# Designing a minibinder against a Mirini cystatin domain protein

The target is a cystatin domain-containing protein from Mirini, possibly a single domain of it.

Target sequence: MFRFFVLAFALVAATNAINLDAIKPIAGGLMKGTVAQEKLQSVLAQANSDEKVKSIDNVKMQVVAGIRFIVDFTTQEDKQCTAIWVDAPWKNPKIQNVSVSCK

Starting binder: SISEYKELFENMNSTQKVILAAVLTQGYLKNGADDDEDFKALKKMFKEIMEDEIEDVKEKVKEEYGKKDEKLAEKIINALDAFKEGFLEIRNQ

This is the structural model for those sequences.
Amino acid sequence: MFRFFVLAFALVAATNAINLDAIKPIAGGLMKGTVAQEKLQSVLAQANSDEKVKSIDNVKMQVVAGIRFIVDFTTQEDKQCTAIWVDAPWKNPKIQNVSVSCK
Amino acid sequence: SISEYKELFENMNSTQKVILAAVLTQGYLKNGADDDEDFKALKKMFKEIMEDEIEDVKEKVKEEYGKKDEKLAEKIINALDAFKEGFLEIRNQ
Repeated sequence: MFRFFVLAFALVAATNAINLDAIKPIAGGLMKGTVAQEKLQSVLAQANSDEKVKSIDNVKMQVVAGIRFIVDFTTQEDKQCTAIWVDAPWKNPKIQNVSVSCK
Repeated sequence: SISEYKELFENMNSTQKVILAAVLTQGYLKNGADDDEDFKALKKMFKEIMEDEIEDVKEKVKEEYGKKDEKLAEKIINALDAFKEGFLEIRNQ
């Protein structure tokens, strides 16, 4: 049955027709979020960071081509760090553009 | 994985939810991942919440652009309706 293929194509066309630049102002900017400590630890591992997470201090999110996370955390050695990445679950790897910066 | 996205959605307004749903759907479909198990779970979550959220966004689009640019508002509303209908059809698969 070709119904599913027609619907998938129509759905992609509909999402393309949604004008993100026009509706972003209605959506707002950065929003508060959450992230599991295990997820943050795996993101650090992907970035080849040896830092061990002690606590998550702040989480911000933004809808881009995926979900951008901006996470402030404290390491087991009491360093203050920020990790930034994009979660794009259709990609491989799903976690893109990882940046880790510690003070 | 599905609980992770559900928690994210609960912290979003209607416009953010609809934009995220559209972006995720487009990402999966354009990359040939329409049978992905995570995407199947996300589609179920989207259908449970999206009809009311899309109607809220249509109202906000009318408020923001209805007087300023009536043609733009109409195009966005039609795209939102097409997105909703596409989800209703996929839901029955």

Every structure and effect described here is computed rather than measured.

## Helix 2 and the target's Trp90 loop

Is M12E/G27V expected to improve, impair or maintain binding?

Result: It likely impairs binding severely. In the parent sequence, loop residue Met12 rests on target Met31, and Gly27 in helix 2 grazes target Trp90. The variant cannot be placed reliably. A charge against a nonpolar patch could be responsible, but the mutations are not tested separately.

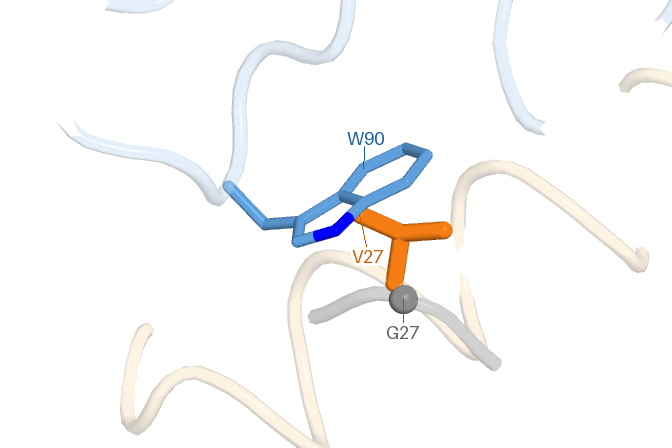
G27V laid onto the parent's pose near target Trp90, with the old side chain gray, the new one orange and target residues blue. Throughout, dashed lines are the polar contacts of just the one model drawn; some don't hold up in repeat predictions, and the text doesn't count them.

Would dropping Y28M/I90L from the panel mean missing a better binder?

Result: No, predicted binding falls steeply. Binder Tyr28 lies against target Pro89 and Trp90, while Ile90 in helix 6 only brushes target Leu7 and Leu11. No dependable pose emerges. Losing the aromatic ring may matter, though either mutation could be at fault.

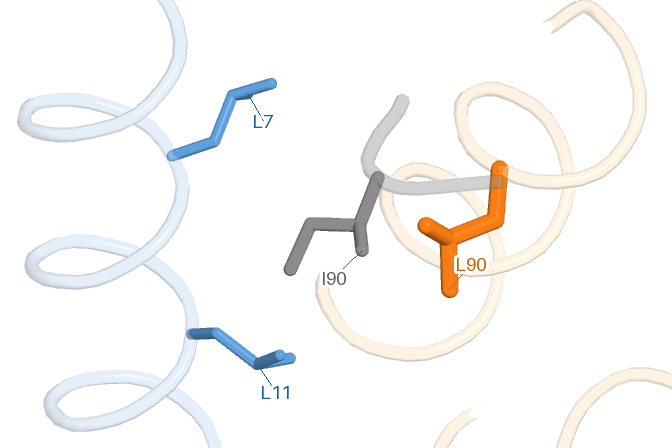
I90L laid onto the parent's pose beside target Leu7 and Leu11.

I need a binder at least as good as the parent sequence. Does L24A clear that bar?

Result: Yes, it is predicted to surpass it. Binder Leu24 touches target Pro89 and Trp90, whereas alanine keeps only Trp90. Binder Met12 and Gln16 now reach target Val63, and Tyr5 gains a hydrogen bond to the backbone of target Asp87. The smaller side chain may let the surfaces settle together. L24A joins the parent sequence.

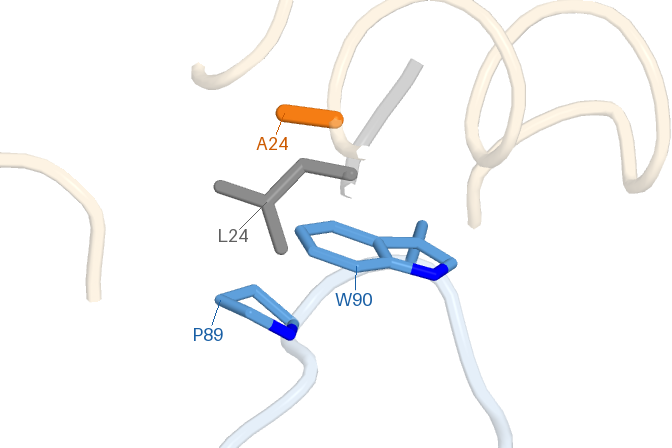
L24A with target Pro89 and Trp90.

Suppose someone swapped in V23S. Would that be an upgrade?

Result: No, the prediction is a wash. Binder Val23 meets target Leu20, Ala65 and Trp90, and serine retains the last two. New contacts nearby, including binder Leu20 with target Gly66, may offset the loss. Valine stays.

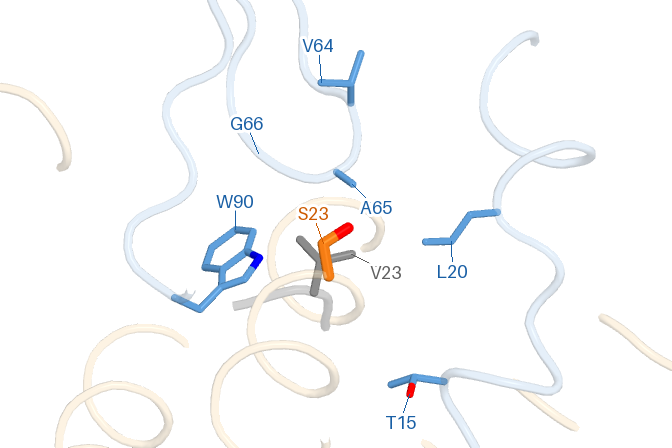
V23S with target Leu20, Ala65 and Trp90.

What does G27W/I76M do to binding?

Result: Predicted binding holds steady. Binder Trp27 reaches target Trp90 and Lys91, and Met76 in helix 5 adds target Ala22 to the existing Ile23 contact. Position 27 evidently has room for a large ring, but the added contacts bring no clear gain and neither mutation is kept.

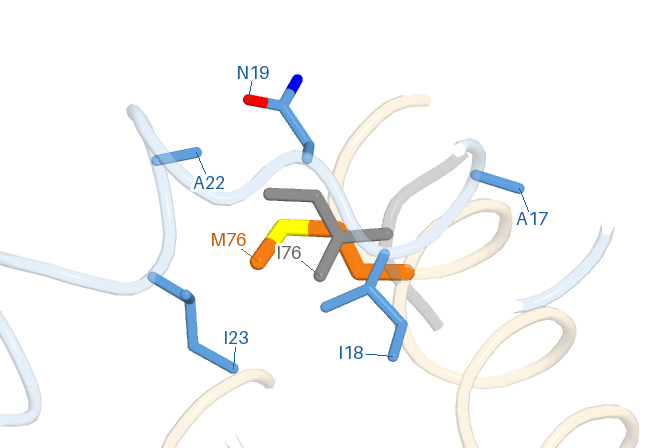
I76M with target Asn19, Ala22 and Ile23.

## Helices 2, 4 and 6

Is E55D expected to improve, impair or maintain binding?

Result: It likely maintains binding. Neither acid at this helix 4 position has a lasting contact with the target, so shortening it probably matters little. Glu55 stays.

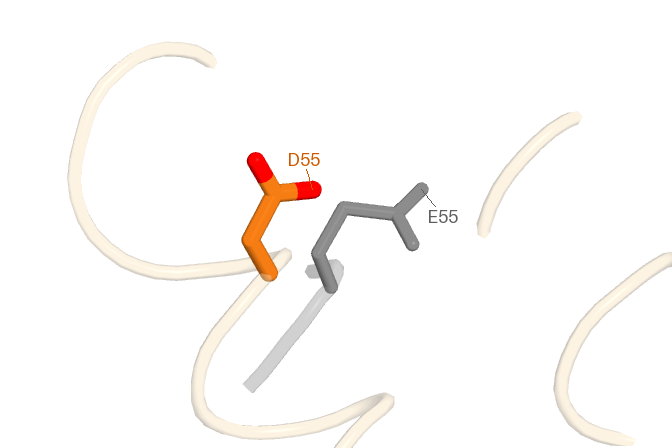
E55D, with no target residue close enough to draw.

Would leaving out Q26L mean missing a better binder?

Result: No, predicted binding declines. Binder Gln26 hydrogen-bonds to target Asn16 and the Val12 backbone, and rests against target Val12 and Thr15. Leucine's side chain can form neither bond, which may be why the variant's placement becomes uncertain.

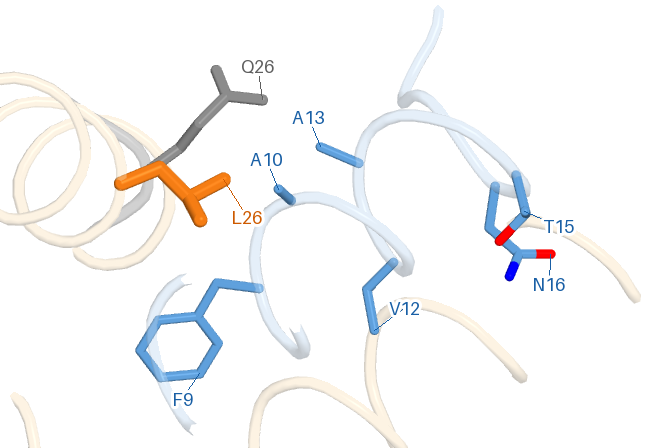
Q26L with target Val12, Thr15 and Asn16.

Is I19G/Q93N at least as good as the parent sequence?

Result: No, it is predicted to fall short. Binder Ile19 nestles among target Leu20, Ile23 and Val63, and the terminal Gln93 touches target Phe4. The variant has no trustworthy pose. Glycine could empty that hydrophobic site and loosen helix 2, though Q93N may contribute.

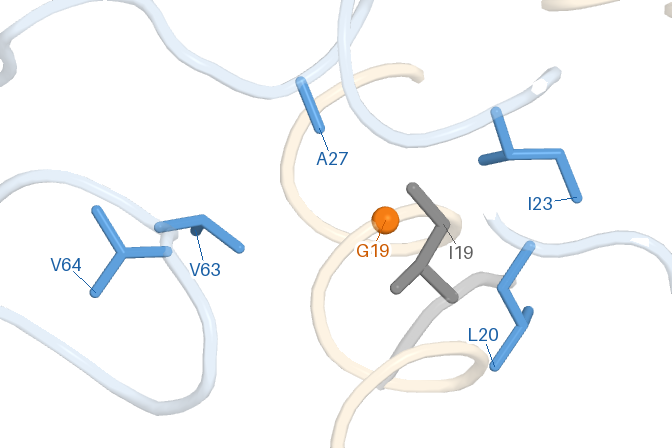
I19G with target Leu20, Ile23 and Val63.

Would swapping in I90Y be an upgrade?

Result: No, it is a predicted downgrade. In the current parent, binder Ile90 contacts target Phe4, Leu7, Ala8 and Leu11. Tyrosine holds none of these, the pose moves, and binder Gln26 loses its hydrogen bond to target Asn16. The bulkier ring may fit poorly against this nonpolar stretch.

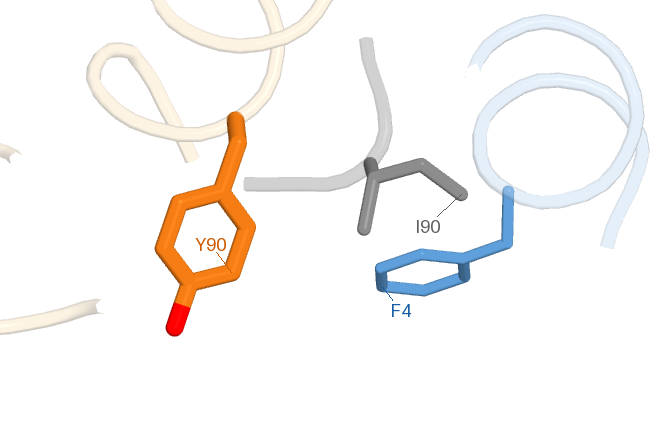
I90Y near target Phe4, with the old binder laid onto the new pose.

What does Y65W do to binding?

Result: Nothing notable is predicted. Like tyrosine, tryptophan at this helix 4 position touches target Ala22 and hydrogen-bonds to its backbone. It gives up target Ile26 at little apparent cost. Tyr65 stays.

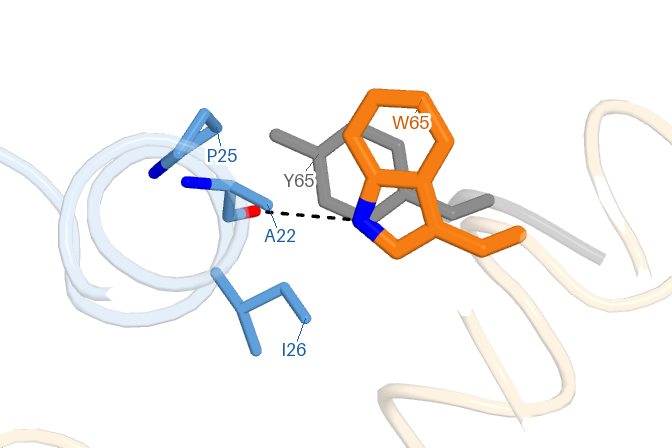
Y65W with target Ala22, Pro25 and Ile26.

Is L20M/A24P expected to improve, impair or maintain binding?

Result: It likely impairs binding greatly. Binder Leu20 sits on target Ile67 and Ala24 on target Trp90, but the variant cannot be positioned with confidence. Proline lacks the backbone NH a helix relies on and could distort helix 2, although its effect is not isolated.

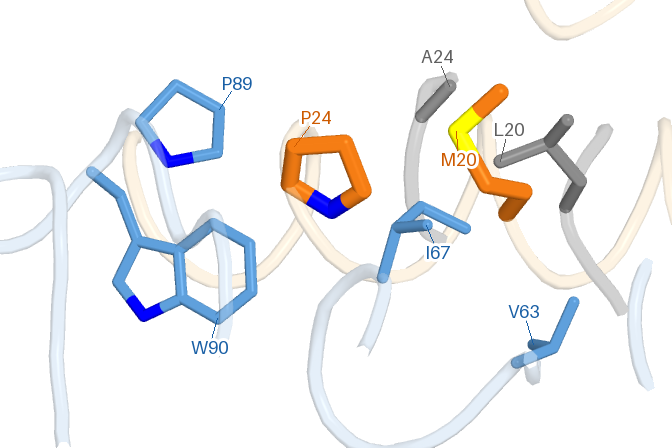
L20M/A24P with target Val63, Ile67, Pro89 and Trp90.

If I drop Q16M/E89D, do I miss a better binder?

Result: No, modelled binding drops sharply and the pose is unresolved. Binder Gln16 hydrogen-bonds to the backbone of target Ala27 and touches target Met31 and Val63, while binder Glu89 contacts target Leu7. Methionine cannot donate that bond, a plausible cause, but the shorter Asp89 may share the blame.

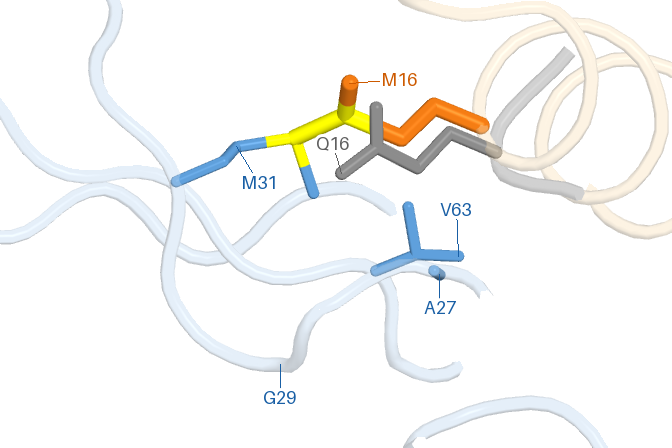
Q16M with target Ala27, Met31 and Val63.

## Helices 1 and 2 against the target's strands

Does L8M at least equal the parent sequence?

Result: Yes, it is predicted to match it. Leu8 in helix 1 touches target Met61, and methionine also reaches target Ile67 and Phe69. Either hydrophobic side chain seems to suit this surface, and Leu8 stays.

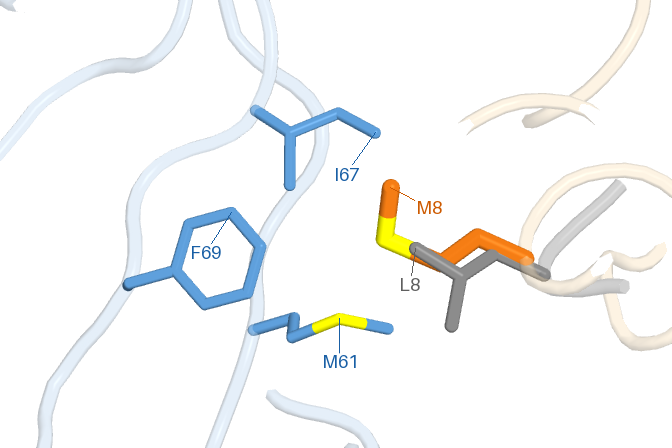
L8M with target Met61, Ile67 and Phe69.

Suppose E4L/Y65H were swapped in. Would that be an upgrade?

Result: No, predicted binding is about the same. Replacing binder Glu4 removes both a salt bridge with target Lys39 and a like-charge approach to target Asp87, effects that may cancel. Binder His65 keeps the hydrogen bond to the backbone of target Ala22 but loses the packing. Neither mutation is kept.

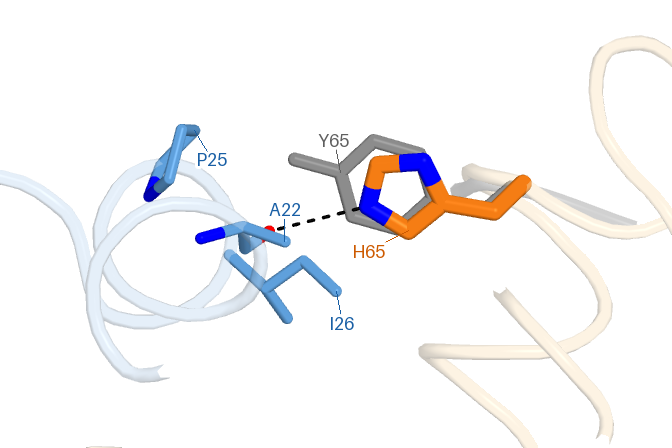
Y65H with target Ala22, Pro25 and Ile26.

What does L20F/M50R do to binding?

Result: It strengthens predicted binding. Binder Phe20 covers target Gly66 as well as Ile67. The pose shifts, bringing binder Ile19 onto target Ile26 and Ala27, while binder Met12 leaves target Met31. Loop position 50 has no persistent target contact before or after, so the ring is the likelier cause, though it is not tested alone. Both mutations enter the parent sequence.

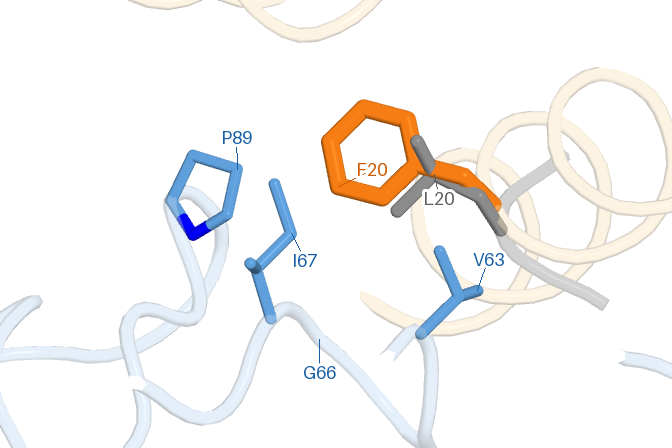
L20F with target Val63, Gly66, Ile67 and Pro89.

## Around the target's Pro25 and Ile26

Is E64Y expected to improve, impair or maintain binding?

Result: It likely impairs binding severely. Glu64 in helix 4 lies against target Pro25 and Ile26, and tyrosine keeps only Pro25. Binder Leu8 also loses target Phe69, and binder Met12 loses target Ile67. These modest changes do not explain so large a fall.

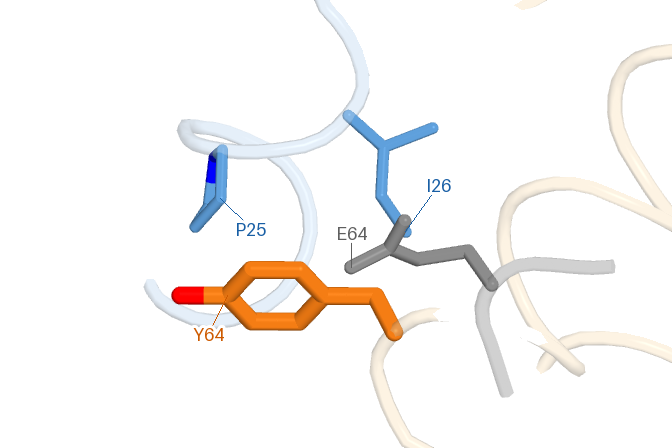
E64Y with target Pro25 and Ile26.

Would omitting E64Y/I76L mean missing a better binder?

Result: No, predicted binding is again far weaker. Binder Tyr64 touches both target Pro25 and Ile26, and binder Leu76 meets target Ala22 and Ile23, where isoleucine only skims Ala22. However, the pose moves and binder Tyr28 loses its hydrogen bond to the backbone of target Pro89. Better local packing appears insufficient.

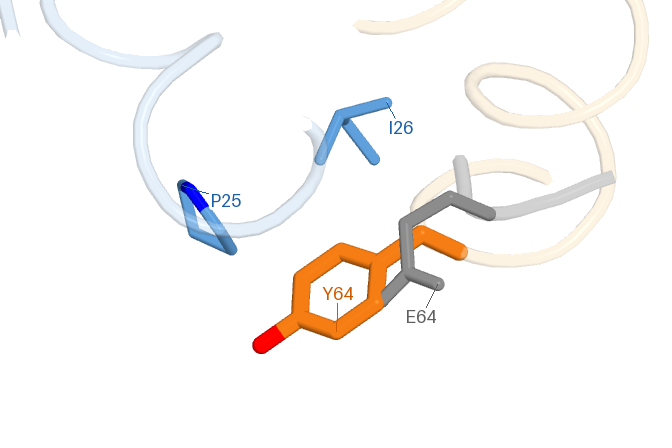
E64Y from the E64Y/I76L variant, with target Pro25 and Ile26.

Does V23S at least match the parent sequence, which now includes L20F/M50R?

Result: No, this time it is predicted to fall short. Binder Val23 contacts target Ile18, Ala65 and Trp90, and serine retains only Ala65. Serine keeps Trp90 in the earlier parent, so its cost may depend on whether the pose preserves that contact.

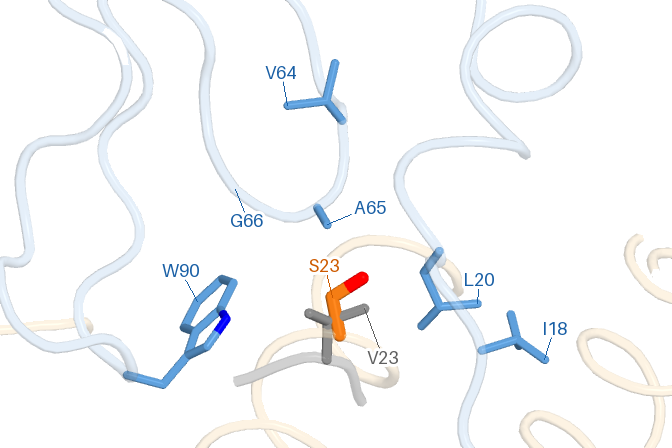
V23S with target Ile18, Ala65 and Trp90.

Would swapping in N11M/E64Y be an upgrade?

Result: Yes, it is a predicted upgrade. Asn11 in helix 1 has no stable partner, whereas methionine reaches target Gly33 and Met61, and binder Glu7 gains target Thr34. Binder Tyr64 retains target Pro25 and Ile26. Since E64Y alone fares badly in the same parent, N11M makes the difference, perhaps by anchoring helix 1. Whether it would do as well without Tyr64 is untested. Both mutations are kept.

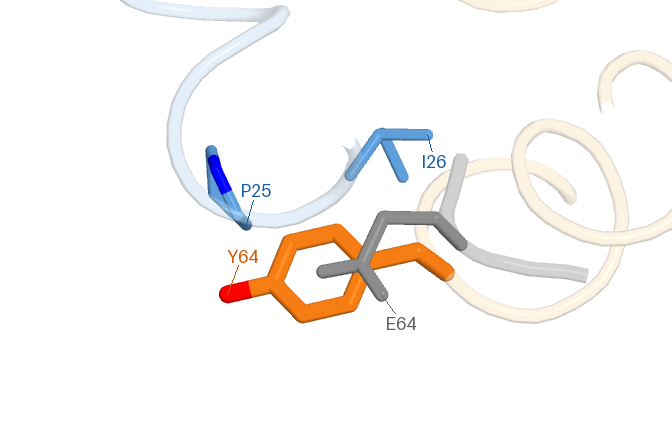
E64Y from the N11M/E64Y variant, with target Pro25 and Ile26.

## What this target wants from a binder

The best design carries N11M/L20F/L24A/M50R/E64Y. Its interface is modelled with confidence, and it is predicted to bind far better than the starting binder.

Final sequence: SISEYKELFEMMNSTQKVIFAAVATQGYLKNGADDDEDFKALKKMFKEIREDEIEDVKEKVKEYYGKKDEKLAEKIINALDAFKEGFLEIRNQ

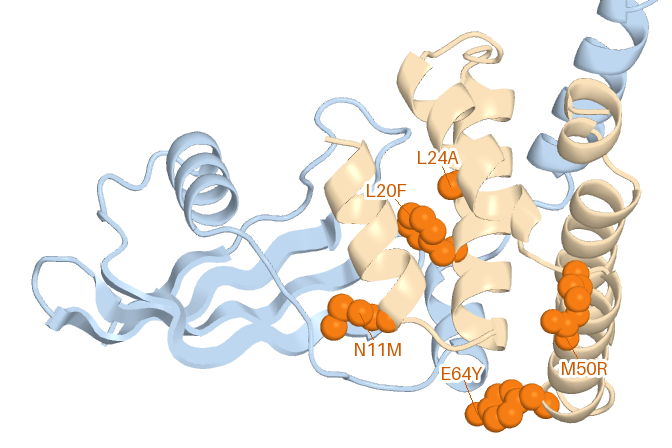
The final complex, with the target pale blue, the binder pale orange and side chains that differ from the start as orange spheres.

The predictions favor a largely hydrophobic face on binder helices 1 and 2. Leucine or methionine at position 8 and methionine at 11 cover the patch around target Met61. Binder Ile19 meets target Ile23, Ile26 and Ala27, and Phe20 lies over target Gly66 and Ile67. Against the target's Pro89 and Trp90 loop, the favored arrangement is nonpolar Val23, small Ala24 and aromatic Tyr28.

They also favor retaining side chains that hydrogen-bond to the target's backbone: binder Gln16 to Ala27, Gln26 to Ile18 in the final pose, and Tyr28 to Pro89. At binder position 65, tyrosine, tryptophan and histidine all supply the bond to target Ala22.

The predictions disfavor leucine at binder position 26, tyrosine at 90, serine at 23 in the later pose, and tyrosine at 64 without Met11. Glutamate at 12, methionine at 16 or 28, glycine at 19 and proline at 24 also warrant caution, although each is tested only alongside another mutation.